Researcher: The target is a VOC family protein from Bacteria, with the sequence MKLNQVTVTVDNMDAAIAFYERLGMTLIVHTHERYARFELPGGETFSLHLGDRPGTDGPALYFEVENVDTEYDRLRRAGIEFDTEPVTQSWLWREAWFSDPAGNRLCLYRAGENRRFPPWRKKG
The starting design is a nanobody, with the sequence QVQLVESGGGLVQAEGSLRLSCLVSGDVLIIIAMGWYRQAPGKQREFVARIASTGTTTYADSVRGRFTISKDNSKKTLYLQMGSLQPEDTAVYYCRLDSYYSYWGQGTQVTVSS
Every effect on binding discussed here, like every structure, is calculated; none has been measured. Counting residues straight along each chain, take D98Y first. The binder's Asp98 sits in CDR3 without steady contact with the target. Does D98Y leave binding unchanged?

Modeller: No, predicted binding goes down, by a large margin. The model finds no bound arrangement it trusts with Tyr98. The contacts don't explain this, since Asp98 holds nothing steadily; perhaps the much larger side chain unsettles the loop. The starting design remains the working design.

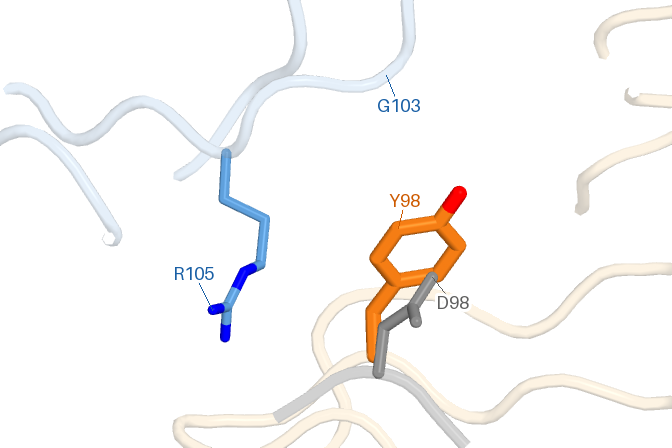
D98Y beside the target's Gly103 and Arg105, with the old side chain gray, the new one orange and the target's residues blue. These views use one predicted model apiece and draw its polar contacts as dashes; the text counts only contacts that most of the models share.

Researcher: Next, S53F, R96V and Y100E together. In CDR2, Ser53 pairs backbone to backbone with the target's Asp83. In CDR3, Arg96 forms a salt bridge with Asp57, while Tyr100 packs on Tyr62, Trp91 and Trp97 and its backbone hydrogen-bonds to Arg105. Is the binder improved by these changes?

Modeller: It appears not; predicted binding worsens greatly, and no reliable interface emerges. One plausible reason is that Glu100 puts a charge where an aromatic ring had met three others. The three changes came together, so none can be blamed alone. The working design stays as it was.

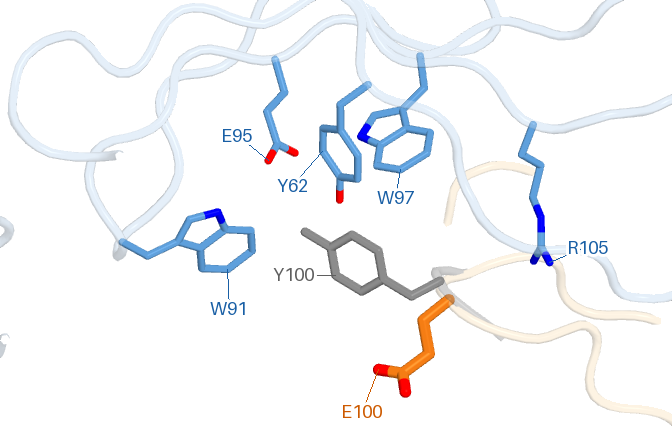
Y100E laid onto the earlier design's pose, near the target's Tyr62, Trp91, Glu95, Trp97 and Arg105.

Researcher: Now A52L, T54S and Y101R. Ala52 packs on the target's Asp83; Thr54, also in CDR2, pairs with Asp83 through its backbone and packs on Thr84. Tyr101 in CDR3 only grazes Arg105. How would you characterise the impact on the bound state?

Modeller: The bound state is strongly destabilised, according to the prediction, with no dependable placement of the binder. Arg101 may contribute, since it brings a positive charge towards the target's own Arg105, but the trio can't be untangled. The working design is unchanged.

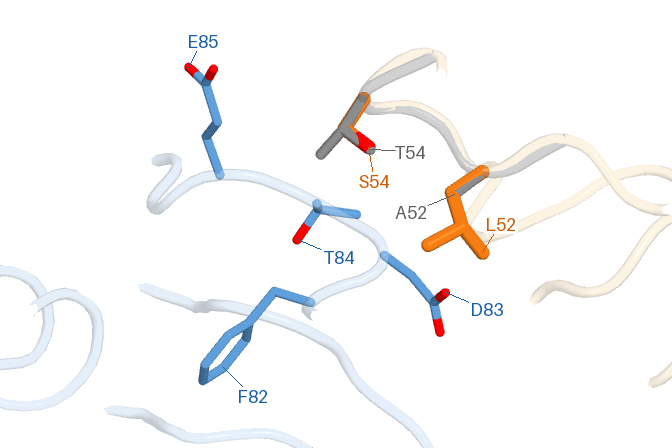
T54S and A52L laid onto the earlier design's pose, near the target's Phe82, Asp83, Thr84 and Glu85.

Researcher: Please let me know whether L29V, I32M, A52W and T56S, taken together, tend to improve or spoil binding. In CDR1, Leu29 packs on the target's Trp91 and Ile32 on Asp83 and Trp97. In CDR2, Ala52 packs on Asp83 and Thr56 on Glu81.

Modeller: They tend to spoil it, and the predicted loss is large. The model can't settle on an interface. Trp52 is far bulkier than the alanine it replaces, which may crowd the contact with Asp83, though the other three changes could matter too. The working design stands.

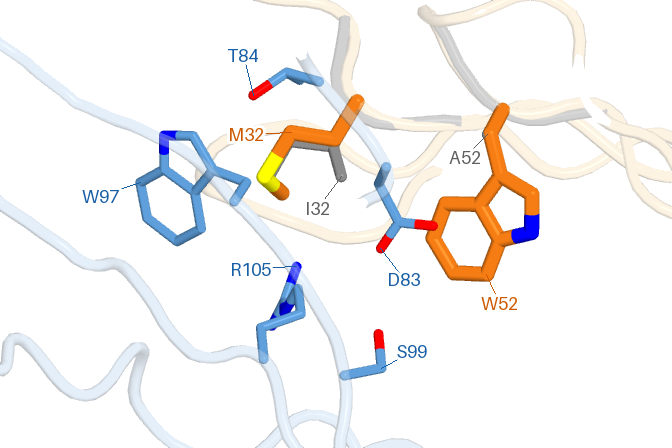
I32M and A52W laid onto the earlier design's pose, near the target's Asp83, Thr84, Trp97, Ser99 and Arg105.

Researcher: A single change in CDR1: I30P. Ile30 packs on the target's Trp91 and Trp97. Does I30P leave binding unchanged?

Modeller: Yes, about unchanged, by prediction. Pro30 still packs on both tryptophans, and Ser102 gains a hydrogen bond to the backbone of the target's Thr56. Proline is also nonpolar, which probably explains why the contact survives. With no clear gain, the change isn't carried forward.

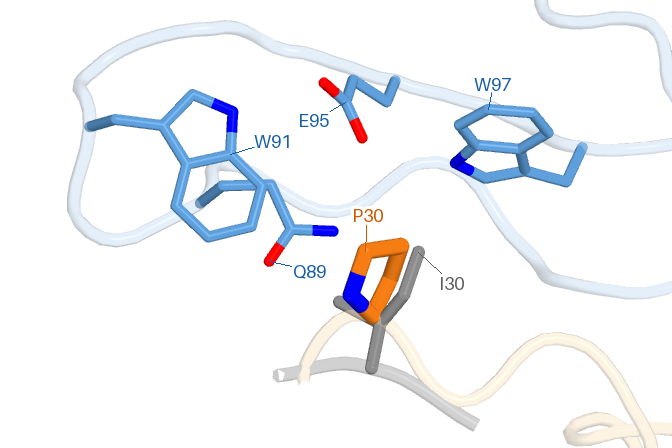
I30P near the target's Gln89, Trp91, Glu95 and Trp97.

Researcher: Then T56H, alone in CDR2, where Thr56 packs on the target's Glu81. Is the binder improved by it?

Modeller: It appears so; predicted binding is better. His56 packs on the same Glu81, so the listed contact hardly explains the gain. Histidine can carry a positive charge, which would suit an acidic neighbour, but that is an inference. His56 joins the working design.

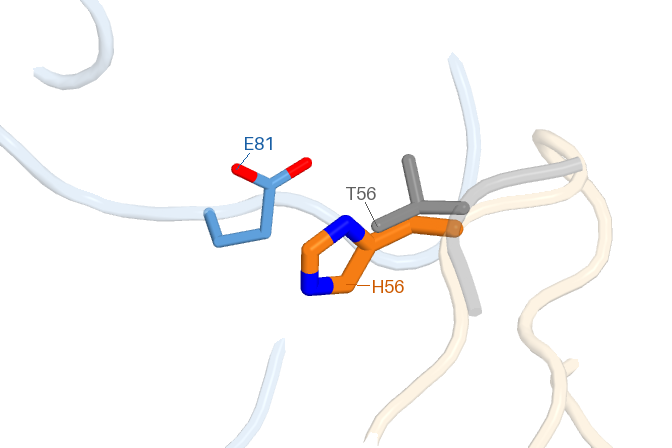
T56H near the target's Glu81.

Researcher: With His56 in place, consider I30R, I32F, A33S and T54S. Ile30 now packs on the target's Trp97 only, Ile32 on Asp83 and Trp97. Ala33 has no steady contact, and Thr54 keeps its backbone pairing with Asp83 and its packing on Thr84. What is the impact on the bound state?

Modeller: The bound state is predicted to be heavily destabilised, and no trustworthy pose remains. Arg30 replaces a nonpolar side chain with a charged one against Trp97, a likely weakness, but four changes share the result. The working design keeps His56 and nothing new.

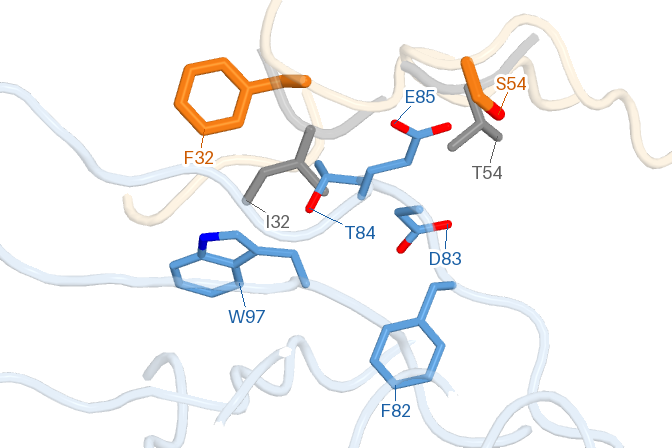
I32F and T54S laid onto the earlier design's pose, near the target's Phe82, Asp83, Thr84, Glu85 and Trp97.

Researcher: I'd like to know whether L29Y, alone, tends to improve or spoil binding. In this working design, Leu29 in CDR1 has no steady contact with the target.

Modeller: It seems to do neither; the prediction is about level. Tyr29 makes no steady contact either, which fits the small effect. Elsewhere, Tyr100 stops packing on the target's Tyr62, without a clear cost. The working design doesn't take up the change.

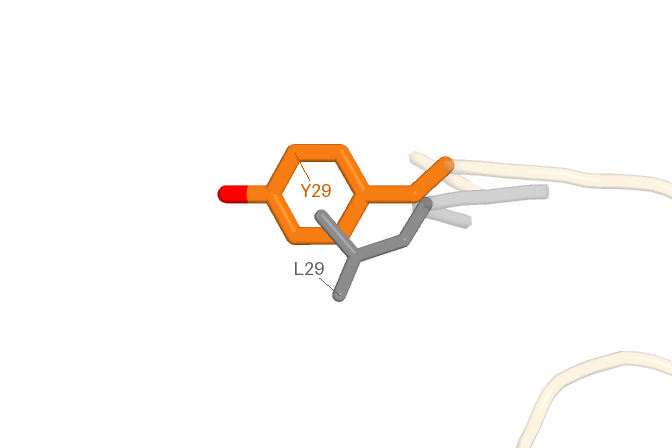
L29Y, with no target residue close enough to be drawn.

Researcher: Four changes next: T54W, S99D, Y100Q and Y101E. Thr54 pairs with the target's Asp83 and packs on Thr84. In CDR3, the backbones of Ser99 and Tyr100 hydrogen-bond to Arg105; Tyr100 also packs on Tyr62, Trp91 and Trp97 and hydrogen-bonds to Glu95. Tyr101 just brushes Arg105. Do they leave binding unchanged?

Modeller: No, predicted binding goes down steeply, with no convincing bound state. Gln100 is polar and lacks the ring that met the target's aromatics, which may be part of the trouble. The individual shares are unknown, and the working design is kept.

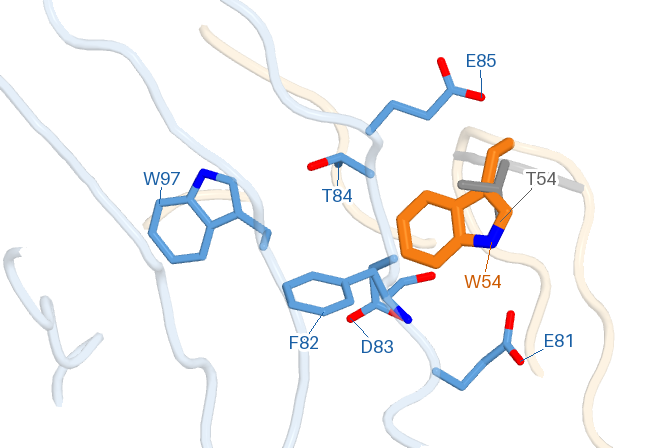
T54W laid onto the earlier design's pose, near the target's Glu81, Phe82, Asp83, Thr84, Glu85 and Trp97.

Researcher: Is the binder improved by I30R, I32F, H56T and D98N? Ile30 packs on the target's Trp97, Ile32 on Asp83 and Trp97, and His56 on Glu81. Asp98 now lightly touches Arg105.

Modeller: It appears not; predicted binding is far worse, and the complex can't be placed with confidence. Among possible causes, Asn98 gives up a negative charge close to the target's positive Arg105. The group hides each change's part, and the working design remains.

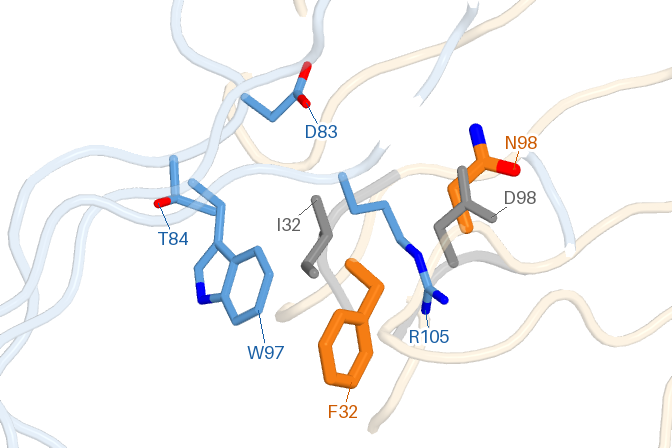
I32F and D98N laid onto the earlier design's pose, near the target's Asp83, Thr84, Trp97 and Arg105.

Researcher: How do I30L, I32G, S99N and Y100T affect the bound state? The two isoleucines pack on the target's Trp97, Ile32 also on Asp83. Ser99 bonds to Arg105 through its backbone, and Tyr100 has its aromatic packing, its bond to Glu95 and its backbone bond to Arg105.

Modeller: The bound state is much destabilised in the prediction, again without a credible interface. Gly32 has no side chain to pack on Trp97, so lost nonpolar contact is a reasonable suspect, though not an isolated one. The working design doesn't move.

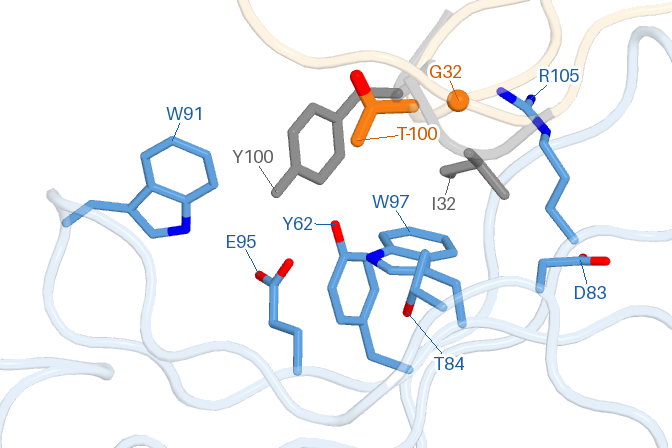
Y100T and I32G laid onto the earlier design's pose, near the target's Tyr62, Asp83, Thr84, Trp91, Glu95, Trp97 and Arg105.

Researcher: Does T54I, by itself, tend to improve or spoil binding? Thr54 pairs with the target's Asp83 by backbone and packs on Thr84.

Modeller: It seems to do neither, as far as the model can tell. Ile54 keeps the backbone pairing and packs on Asp83, Thr84 and Glu85, while His56 loses its packing on Glu81. The gain and the loss may offset each other. Thr54 stays in the working design.

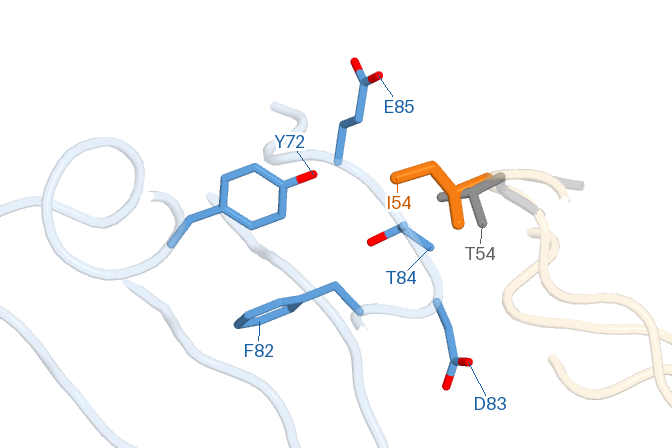
T54I near the target's Tyr72, Phe82, Asp83, Thr84 and Glu85.

Researcher: D98Y comes round again, now alongside His56. Asp98 lies lightly against the target's Arg105. Does the change leave binding unchanged here?

Modeller: No, predicted binding goes down, again by a large margin. This time there is a pose: Tyr98 packs on Arg105, Arg96 hydrogen-bonds to the backbone of the target's Gly55, and Trp104 packs on Thr56. Ile30 loses Trp97 and Tyr100 loses Tyr62. Losing a negative charge beside Arg105 may outweigh the new packing. Asp98 stays.

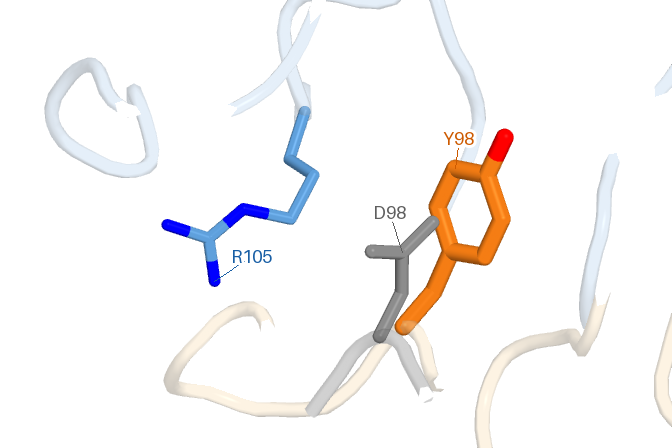
D98Y in the design carrying His56, near the target's Arg105.

Researcher: Now H56R, Y100V, Y101I and S102N. His56 packs on the target's Glu81. Tyr100 has its aromatic packing, its bond to Glu95 and its backbone bond to Arg105, which Tyr101 barely meets. Ser102 hydrogen-bonds to Arg105 and to the backbone of Thr56. Is the binder improved?

Modeller: It appears so; predicted binding is better. Arg56 forms salt bridges with Glu81 and Asp83 and hydrogen-bonds to the backbone of Phe82. Val100 keeps only Trp97 and the backbone bond to Arg105; Ile101 adds nothing clear. Asn102 keeps Ser102's bonds and adds Asp57, and Ile30 regains Trp91. A full positive charge facing two acids probably helps, but the credit is shared. All four changes enter the working design.

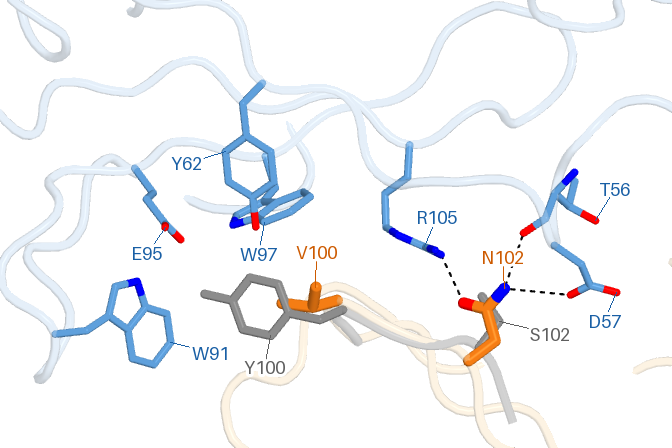
Y100V and S102N near the target's Thr56, Asp57, Tyr62, Trp91, Glu95, Trp97 and Arg105.

Researcher: What does R50P do to the bound state? Arg50, in CDR2, forms a salt bridge with the target's Asp83.

Modeller: The bound state is predicted to be severely destabilised, and the model no longer offers a firm pose. Proline has no charge to pair with Asp83, the likeliest reason, and here no other change confuses the picture. Arg50 stays in the working design.

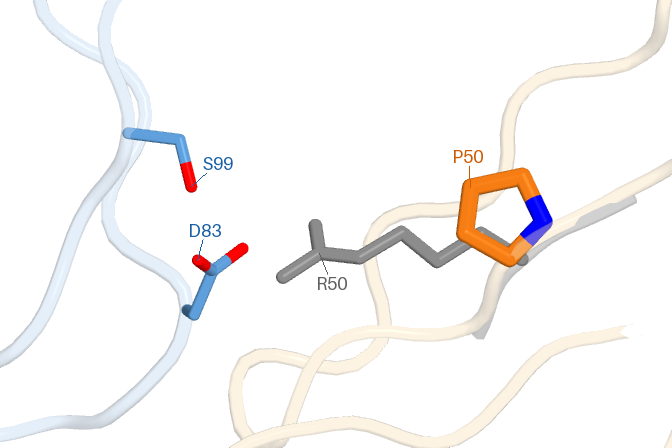
R50P laid onto the earlier design's pose, near the target's Asp83 and Ser99.

Researcher: Last, do L29Y, I30P and R96W together tend to improve or spoil binding? Leu29 packs on the target's Trp91, and Ile30 on Trp91 and Trp97. Arg96 has a salt bridge with Asp57, packs on Thr56 and bonds to its backbone, but lies close to the like-charged Arg105.

Modeller: They tend to improve it, by prediction. Tyr29 and Pro30 pack on Trp91, and Trp96 on Thr56. Tyr37 also reaches Thr56, Thr54 bonds to the backbone of Phe82, and Asp98 forms a salt bridge with Arg105. The costs are Arg96's polar bonds and those from Ser99 and Asn102 to Arg105. Removing a positive charge near Arg105 may help, but the three changes weren't separated. All are carried forward.

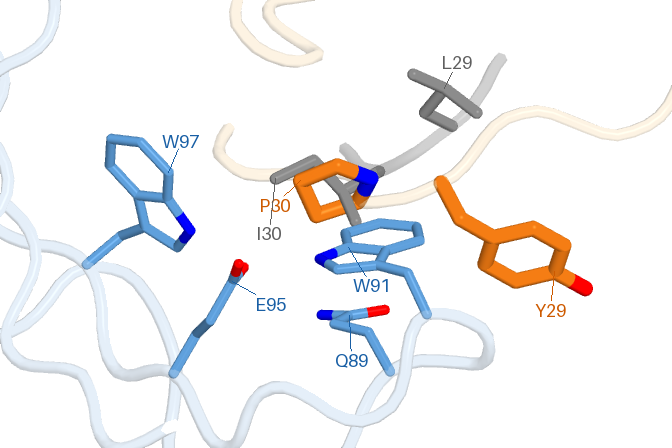
I30P and L29Y near the target's Gln89, Trp91, Glu95 and Trp97.

Researcher: Where does that leave the working design?

Modeller: This last version is the best overall, predicted to bind far better than the start. Its sequence is QVQLVESGGGLVQAEGSLRLSCLVSGDVYPIIAMGWYRQAPGKQREFVARIASTGRTTYADSVRGRFTISKDNSKKTLYLQMGSLQPEDTAVYYCWLDSVINYWGQGTQVTVSS

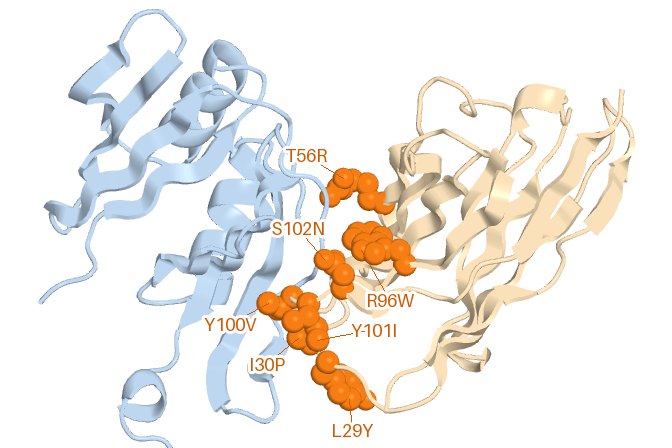
The whole final complex, with the target pale blue, the binder pale orange and the side chains that differ from the start shown as orange spheres.

Researcher: So what does this target want from a binder?

Modeller: The predictions favor positive charge in CDR2 facing the acidic loop. Arg50 pairs with Asp83, and its loss alone is costly. At 56, histidine helps alone, and arginine arrives with a further gain, though in company. Position 52 probably wants to stay small, since leucine and tryptophan appear only in groups that fail. Position 54 accepts isoleucine while its backbone pairing with Asp83 holds.

In CDR1, nonpolar or aromatic side chains suit Trp91 and Trp97. Position 29 is tolerant, proline works at 30, and Ile32 is best kept, as every group replacing it fares badly. Arginine at 30 looks unwise, though it was never tested alone.

In CDR3, keep Asp98 near Arg105: tyrosine there fails twice on its own. Position 100 seems to prefer a nonpolar or aromatic side chain to glutamate, glutamine or threonine. Asn102 and Trp96 both meet Thr56 in the best design, but their separate worth remains open.